# Variants of a minibinder against a PTS EIIA type-2 domain-containing protein

The target is a PTS EIIA type-2 domain-containing protein from Gammaproteobacteria.

Target sequence: MSQKMITELTNVNLIKGNLQANNKKEVFEELAQMLFENNRVSSKEAFLTDIEAREALSVTSMDGIAYPHAKSKAVTEPAIAVGVKREGIEYGDEEGVKPTVFFMIASPDNGADHHIYVLQELFGKFSEEFIEDIHNAKDENQILNILINS

Starting binder: HPRTPEERAEARRAFGFKVAKSWVRHIHVAIKHEGATPAQRRRHLALLLESVRHDDLNPERVKRMLERELRAAGVSEEVVRAVLEAYEELARQ

Modelled complex:
């Protein structure tokens, strides 16, 4: 599987290196707003409904990273919105870890399994070192470079 | 005092096990809530096993975690057995 999917799915306009959000719902709202403003979803509210429905089935976090995702008819162009909140956000992780790095994955609801290959590429990058590199990034361009080159 | 090489390797495997657990949860959702076909299940299992190999995890430990997750979710015994058989087949590749 090529790492090219991430380079086509995100860019500096879909990365926010300092989220304003202070809780899980606000993280979802802030990231979905970015997707809407960048023409990746046709309805922020419909997309958030699908994100929340999927999240309710199982919590989408692991050891400091969150990956909220949905297949949604509101997705017009597949995309990843990236957010960083170094303070951490209470997310409901079963081990109590508060994620600080967030990948909201918007996938079209077209019958394909596009989202699992996006998850594969992202999961292959995840590590303690990856989180630390993201935390130390100075701006959204450095975050993008970490994603592309890891 | 800095981590030894063995402590770093164990930390990497511990993080990798959480990645594998996330794949197991995804497989559970795909089967119980999204109607995953046998072919779709096999694709998900292949991705799980790539993660297991990438992070040098014990495939038997991950298989037991997968089994526990599916049974706790109420997946039928017939489907559990089919999934575990496919996992074992893919692990041998």
């Amino acid at each position: 599987m090529s790492q090219k999917m991430i380079t086509e799915l995100t860019n500096v306009n879909l990365i926010k290196g300092n989220l304003q959000a202070n809780n899980k719902k606000e993280v979802f709202e802030e990231l979905a707003q970015m997707l809407f403003e960048n023409n990746r979803v046709s309805s922020k509210e419909a997309f958030l409904t699908d994100i929340e429905a999927r999240e309710a089935l199982s919590v989408t976090s692991m050891d400091g990273i969150a990956y909220p995702h949905a297949k949604s008819k509101a997705v017009t162009e597949p995309a990843i919105a990236v957010g960083v909140k170094r303070e951490g956000i209470e997310y409901g992780d079963e081990e109590g870890v508060k994620p600080t790095v967030f990948f909201m994955i918007a996938s079209p609801d077209n019958g394909a399994d596009h989202h699992i290959y996006v998850l594969q590429e992202l999961f292959g990058k995840f590590s303690e070192e990856f989180i630390e590199d993201i935390h130390n990034a100075k701006d959204e361009n450095q975050i993008l470079n970490i994603l592309i080159n890891s | 005092h800095p981590r030894t090489p063995e402590e770093r390797a164990e930390a990497r495997r511990a993080f990798g096990f959480k990645v594998a657990k996330s794949w197991v949860r995804h497989i559970h959702v795909a089967i119980k809530h999204e109607g995953a076909t046998p072919a779709q299940r096999r694709r998900h299992l292949a991705l799980l096993l790539e993660s297991v190999r990438h992070d040098d995890l014990n495939p038997e430990r991950v298989k037991r975690m997968l089994e526990r997750e599916l049974r706790a979710a109420g997946v039928s015994e017939e489907v559990v057995r089919a999934v575990l058989e496919a996992y074992e087949e893919l692990a041998r590749q």

All structures and binding outcomes here are computed predictions, and none is measured in an assay.

## Arg3Asn, His26Trp, Glu50Tyr

The variant with asparagine in place of Arg3, tryptophan in place of His26 and tyrosine in place of Glu50 is predicted to be far less able to bind than the starting design, which remains the incumbent. Originally, these binder positions form a salt bridge to target Glu128, pack against target Ile116 and hydrogen-bond to target Gln120, respectively. The variant cannot be placed reliably on the target, so the cause is unresolved.

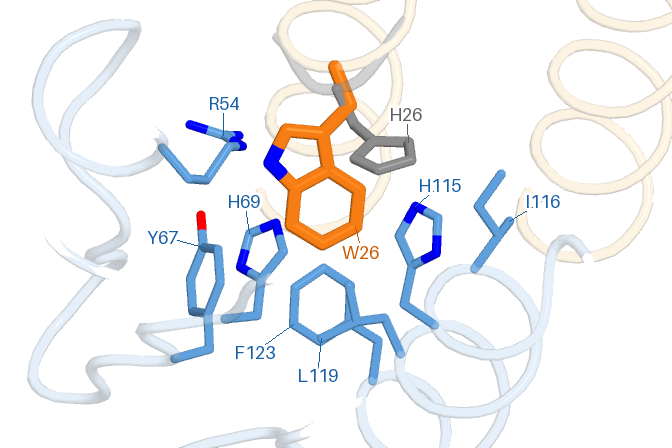
Tryptophan (orange) in place of binder His26 (gray), with target residues (blue) including Tyr67, Ile116 and Phe123. In every panel, a dashed line is a polar contact in that particular model; the discussion ignores those that don't recur across predictions.

## Arg3Met, Phe15Leu, Glu34Lys

With methionine in place of Arg3, leucine in place of Phe15 and lysine in place of Glu34, predicted binding is greatly impaired. The binder loses its bridge to target Glu128, and Leu15 keeps none of the ring's packing against target Asp63, Phe126, Ser127 and Ile131. It adopts a different pose, with Lys34 pairing with target Asp63, which suggests that an anchor has been lost.

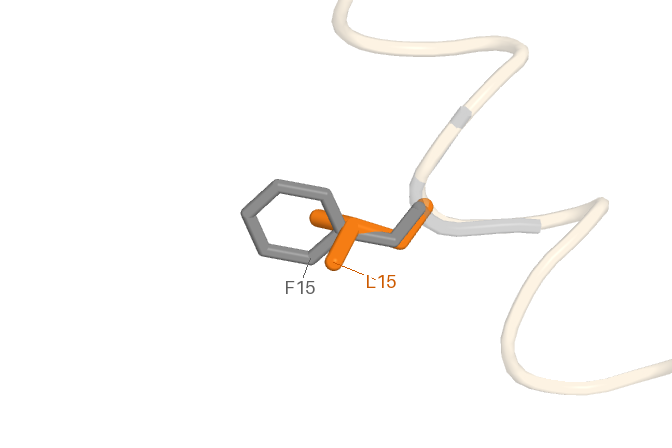
Leucine in place of binder Phe15, with the earlier binder superimposed on the new pose.

## His26Ile

Isoleucine in place of His26 greatly enhances predicted binding, and this variant becomes the incumbent. The histidine, in the binder's first helix, lies against target Ile116. Isoleucine instead meets target Phe123, while binder Ser22 gains packing against target Tyr67. A branched, nonpolar side chain probably suits this hydrophobic surface better than a polar imidazole, which is costly to bury without hydrogen-bond partners.

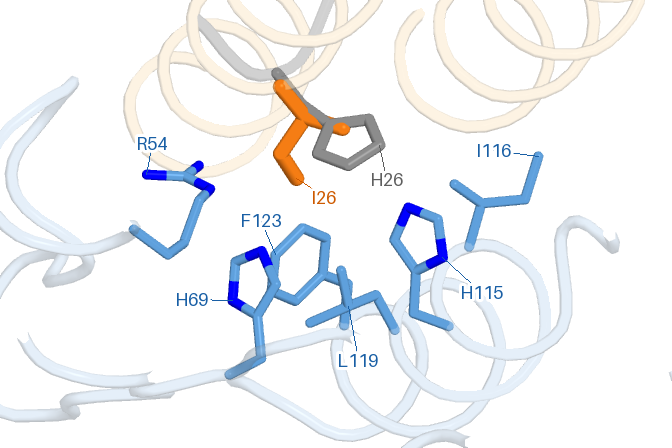
Isoleucine in place of binder His26, with target Ile116, Leu119 and Phe123.

## Val19Tyr, Ser22Phe, Glu50Thr

Tyrosine in place of Val19, phenylalanine in place of Ser22 and threonine in place of Glu50 are expected to leave the binder far less able to bind. Both new rings reach target Phe123, but position 19 loses target Met62, and the hydrogen bonds to target Tyr67 and Gln120 disappear. Binder Phe15 also parts from target Ser127 and Ile131, so the added bulk may keep the first helix from seating.

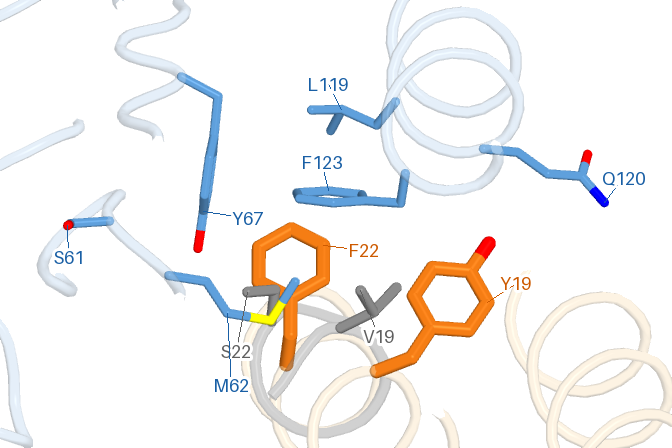
Phenylalanine in place of binder Ser22 and tyrosine in place of Val19, with target Met62, Tyr67 and Phe123.

## Val29Trp, His33Tyr, Arg43Ile

Modelled binding is severely impaired with tryptophan in place of Val29, tyrosine in place of His33 and isoleucine in place of Arg43. Binder Trp29 gains no partners beyond target Arg54 and Leu57, and Tyr33 loses the latter. In the second helix, uncharged Ile43 cannot keep the salt bridge to target Asp113. Bridges to target Glu95 and Lys71 also vanish, and any of these losses may contribute.

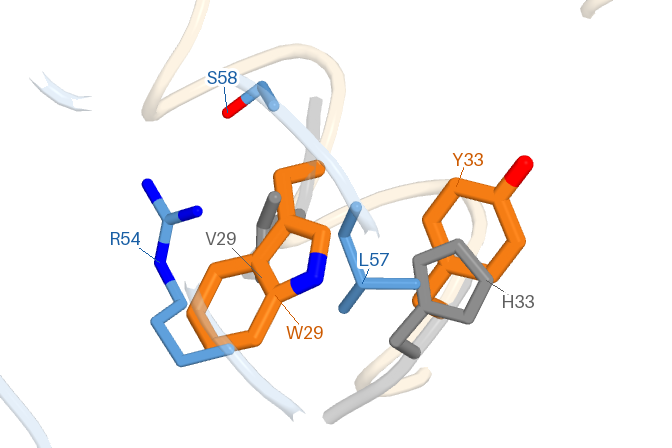
Tryptophan in place of binder Val29 and tyrosine in place of His33, with target Arg54, Leu57 and Ser58.

## Lys21His, Glu34Ser, Leu47Ala

This variant has histidine in place of Lys21, serine in place of Glu34 and alanine in place of Leu47; predicted binding is sharply diminished. The mutations remove the charges that pair with target Glu95 and Lys71, and truncate a leucine resting on target Ile116, Tyr117 and Gln120. No dependable pose emerges to show which loss matters most.

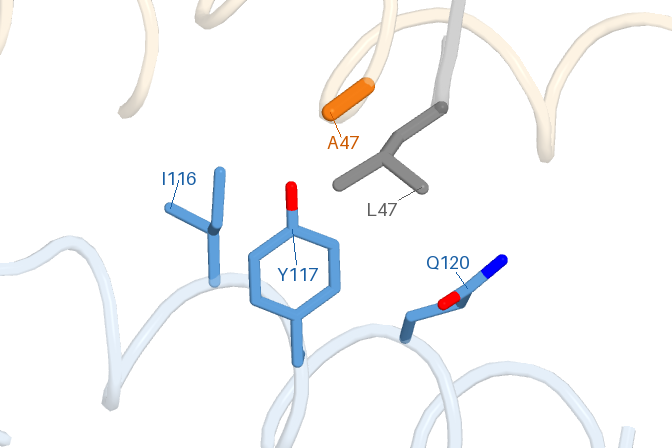
Alanine in place of binder Leu47, superimposed on the incumbent's pose, with target Ile116, Tyr117 and Gln120.

## Ser22Ala

Alanine in place of Ser22 is predicted to leave the binder about as able to bind, and the incumbent stays. Serine hydrogen-bonds to target Tyr67, whereas alanine keeps the packing against target Phe123 and adds target Met62. The hydroxyl appears dispensable, perhaps because nonpolar contact compensates.

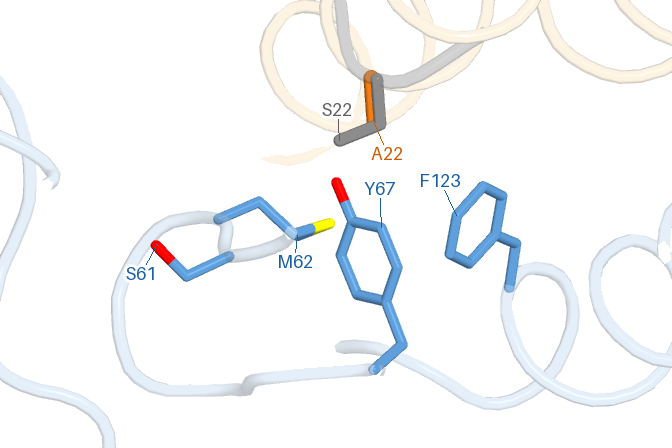
Alanine in place of binder Ser22, with target Met62, Tyr67 and Phe123.

## Lys18Arg, Ser22Ala, Thr37Ser

Computed binding is essentially preserved with arginine in place of Lys18, alanine in place of Ser22 and serine in place of Thr37, and none is carried forward. Binder position 18 switches its salt bridge from target Glu95 to Asp63, plausibly an even trade. Loop position 37 stays off the interface, and binder Phe15 loses target Ile131 without evident net cost.

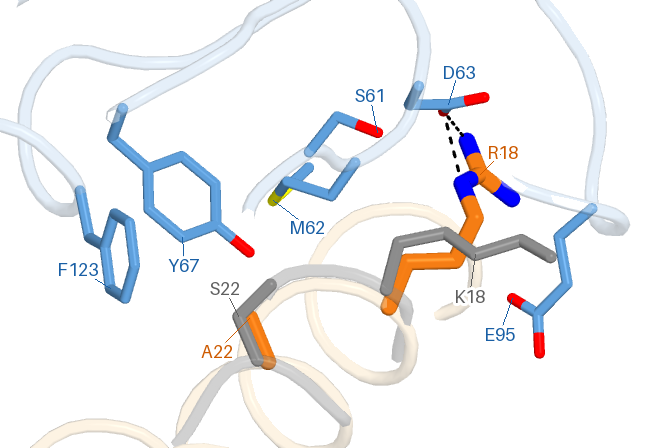
Alanine in place of binder Ser22 and arginine in place of Lys18, with target Met62, Asp63 and Glu95.

## Val19Leu, His44Glu, His54Phe

Leucine in place of Val19, glutamate in place of His44 and phenylalanine in place of His54 greatly diminish predicted binding. In the incumbent, Val19 fits against target Met62 and Phe123, His44 meets target Ile116, and His54 grazes target Gly124. Crowding at position 19 or an acid near target Asp113 could be unfavorable, but the variant's pose is too uncertain to tell.

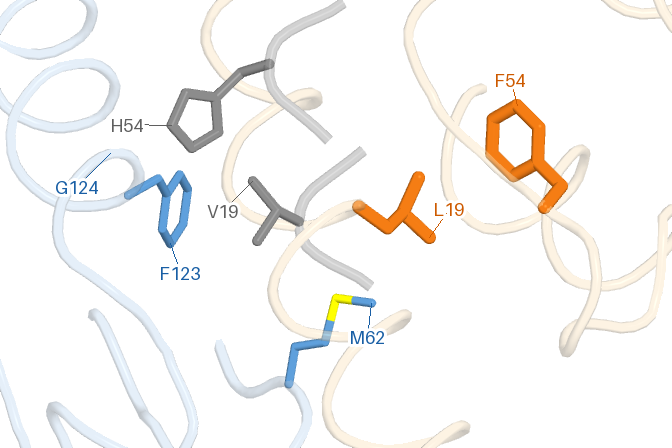
Leucine in place of binder Val19 and phenylalanine in place of His54, with target Met62, Phe123 and Gly124.

## Ser22Ala, Trp23Phe, Ser51Leu

The variant with alanine in place of Ser22, phenylalanine in place of Trp23 and leucine in place of Ser51 is predicted to bind better. All three join Ile26 in the new incumbent.

Binder Phe23 keeps the tryptophan's contacts with target Ile116, Leu119, Gln120 and Phe123. In the second helix, Leu51 reaches target Gln120 and Phe123, where serine makes no lasting contact. Elsewhere, binder Ile26 gains target Tyr67, and binder Glu34 exchanges its bridge to target Lys71 for a hydrogen bond to target His115. Since Ala22 alone is neutral, broader hydrophobic coverage by Leu51 or a better fit of Phe23 is plausible, although neither is isolated.

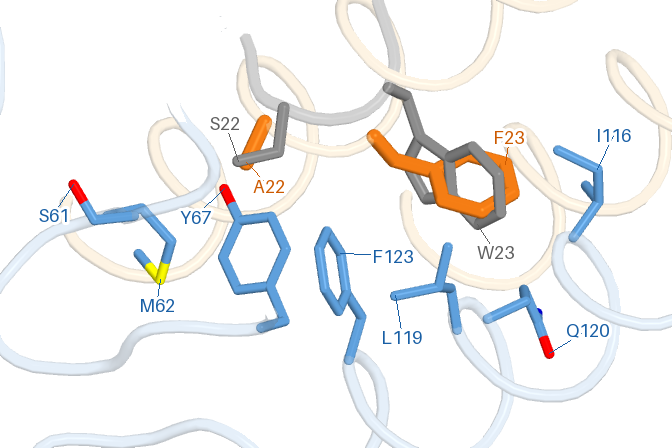
Phenylalanine in place of binder Trp23 and alanine in place of Ser22, with target Met62, Leu119, Gln120 and Phe123.

## Lys18Phe, Ala30Ile, His44Leu

With phenylalanine in place of Lys18, isoleucine in place of Ala30 and leucine in place of His44, predicted binding is strongly impaired. The new side chains all touch the target, but the salt bridge to target Asp63 and the hydrogen bond to target Asp113 are gone. Binder Phe23 also loses target Ile116 and Leu119, possibly displaced as Ile30 presses against that isoleucine. Nonpolar contact seems a poor substitute beside these acids.

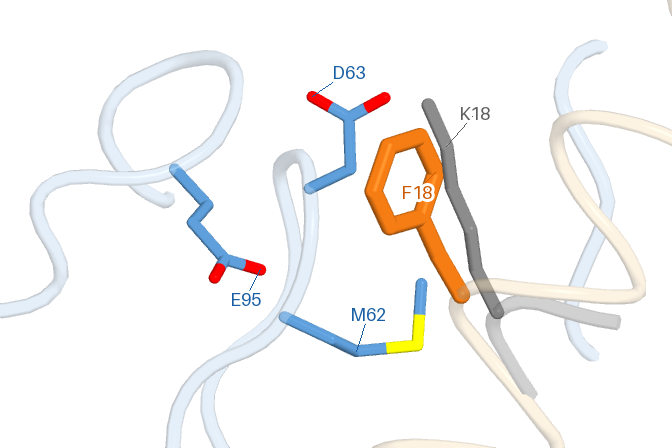
Phenylalanine in place of binder Lys18, with target Met62, Asp63 and Glu95.

## Lys18Arg, His28Ile, Gly35Asn

This variant has arginine in place of Lys18, isoleucine in place of His28 and asparagine in place of Gly35; modelled binding is roughly preserved, and the incumbent stands. Arginine keeps the positive charge and the bridge to target Asp63. Binder positions 28 and 35 hardly engage the target before or after, which probably explains their tolerance.

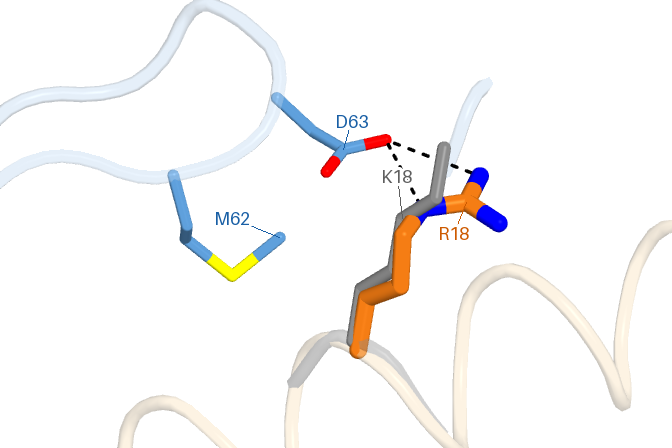
Arginine in place of binder Lys18, with target Met62 and Asp63.

## Phe15Lys, Arg25Lys, Glu34Phe

Lysine in place of both Phe15 and Arg25, with phenylalanine in place of Glu34, is expected to leave the binder far less able to bind. Binder Lys25 retains the bridge to target Glu94, and Phe34 trades the bond to target His115 for packing against target Leu57. Binder Lys15 only brushes target Phe126 and Ser127, and Arg3 loses target Glu128. Replacing a broadly packed ring with a flexible, charged chain is the likeliest cause.

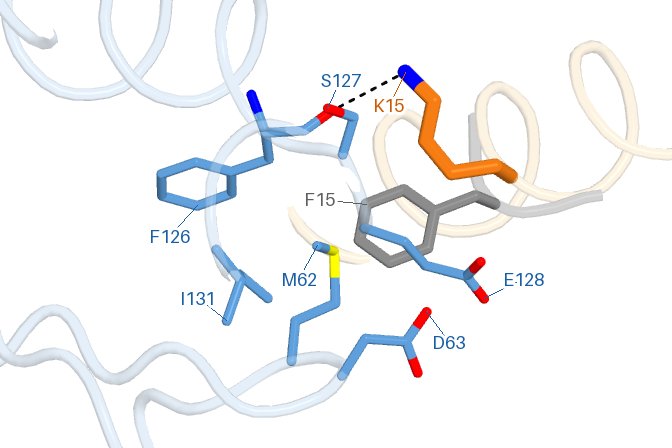
Lysine in place of binder Phe15, with target Met62, Phe126, Ser127 and Ile131.

## Ala9Glu, Lys18Arg, Glu50Arg

Predicted binding is greatly impaired with glutamate in place of Ala9, arginine in place of Lys18 and arginine in place of Glu50. Binder position 9 has no stable target contact, Arg18 keeps the bridge to target Asp63, and Arg50 gives up the hydrogen bond to target Gln120. These modest changes do not explain so large a decline.

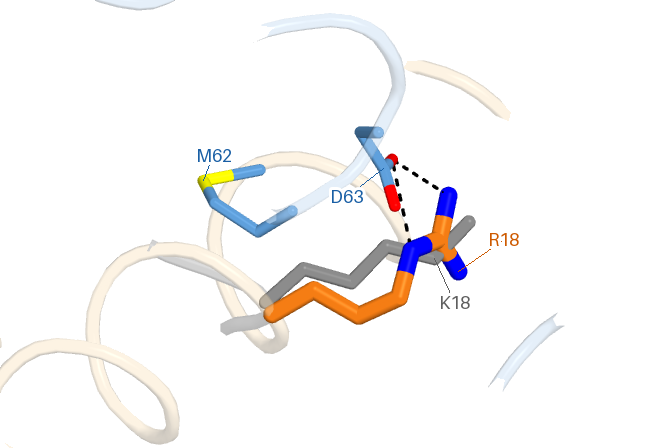
Arginine in place of binder Lys18, beside target Met62 and Asp63.

## Phe15Leu, Phe23Leu, Val29Asn

Leucine in place of both Phe15 and Phe23, with asparagine in place of Val29, sharply diminishes computed binding. Binder Leu15 retains only target Phe126, Leu23 retains only target Ile116, and polar Asn29 scarcely reaches target Arg54 and Leu57. Binder Ile26 also loses target Tyr67 and Phe123. Packing thins along the first helix, suggesting that ring size and shape matter as well as hydrophobicity.

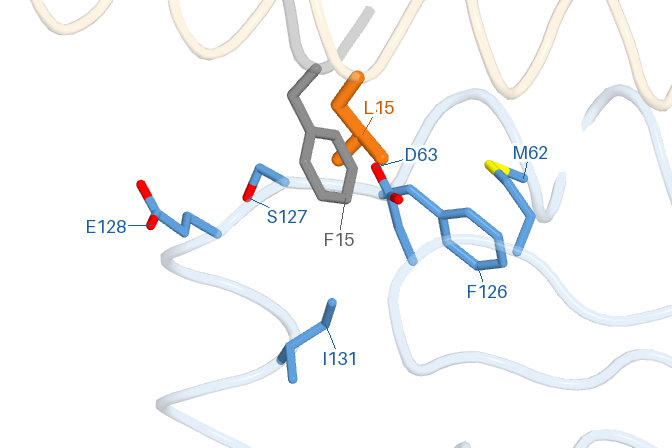
Leucine in place of binder Phe15, with target Met62, Phe126 and Ile131.

## His44Tyr

Tyrosine in place of His44 is predicted to leave the binder about as able to bind, so histidine stays. Either residue hydrogen-bonds to target Asp113 and lies against it and target Ile116. A ring bearing a hydrogen-bond donor appears sufficient here.

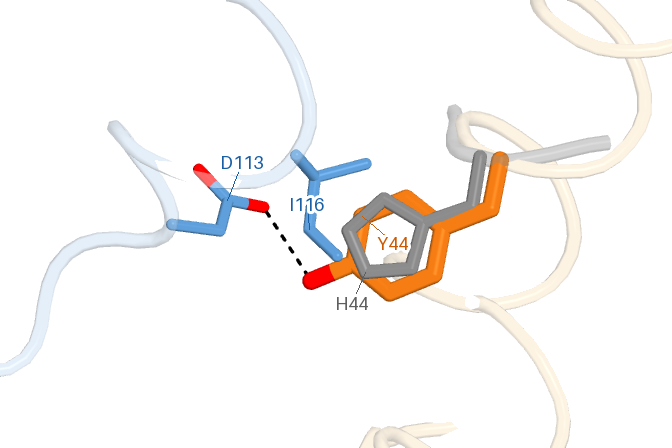
Tyrosine in place of binder His44, with target Asp113 and Ile116.

## Lys18Arg, Glu50Lys, Val83Ile

Modelled binding is about the same with arginine in place of Lys18, lysine in place of Glu50 and isoleucine in place of Val83, and the incumbent is retained. The bridge to target Asp63 persists, and binder position 83, in the fourth helix, is off the interface. Binder Lys50 loses the hydrogen bond to target Gln120, so neither that loss nor charge reversal alone seems to explain the Arg50 variant's decline.

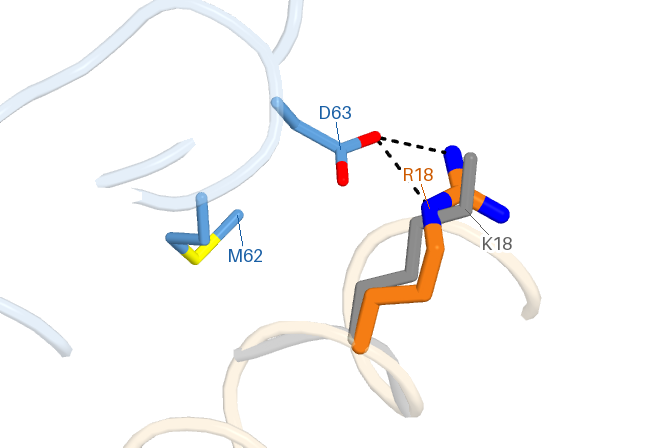
Arginine in place of binder Lys18, near target Met62 and Asp63.

## The best design and what the predictions favor

The best design has isoleucine in place of His26, alanine in place of Ser22, phenylalanine in place of Trp23 and leucine in place of Ser51. It is predicted to bind far better than the start, through a confidently modelled interface.

Final binder: HPRTPEERAEARRAFGFKVAKAFVRIIHVAIKHEGATPAQRRRHLALLLELVRHDDLNPERVKRMLERELRAAGVSEEVVRAVLEAYEELARQ

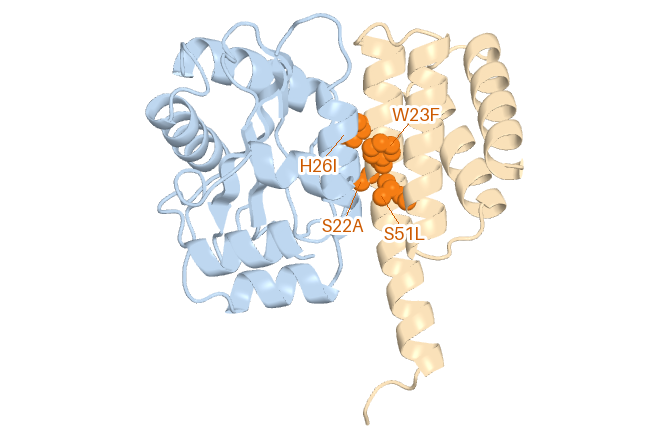
The final complex, with the target pale blue, the binder pale orange and side chains that differ from the start as orange spheres.

The predictions favor a closely fitted hydrophobic core around target Phe123, formed by binder Val19, Ala22, Phe23, Ile26 and Leu51. Isoleucine at 26 has the clearest individual support, while 22 suits a small residue and 23 an aromatic one. Flanking this core, binder Phe15 spans target Met62, Phe126 and Ile131, Val29 meets target Leu57, and Leu47 covers target Tyr117.

At the acidic rim, the favored designs place lysine or arginine at binder position 18 for target Asp63, basic residues at 21 and 25 for target Glu94, and Arg3 for target Glu128. Target Asp113 is met by binder Arg43 and by histidine or tyrosine at 44.

The predictions disfavor variants that remove the rings at binder positions 15 or 23, enlarge 19 or 22, truncate 47, or make the polar rim hydrophobic. These cautions come from combined mutations, so each position's share remains an inference.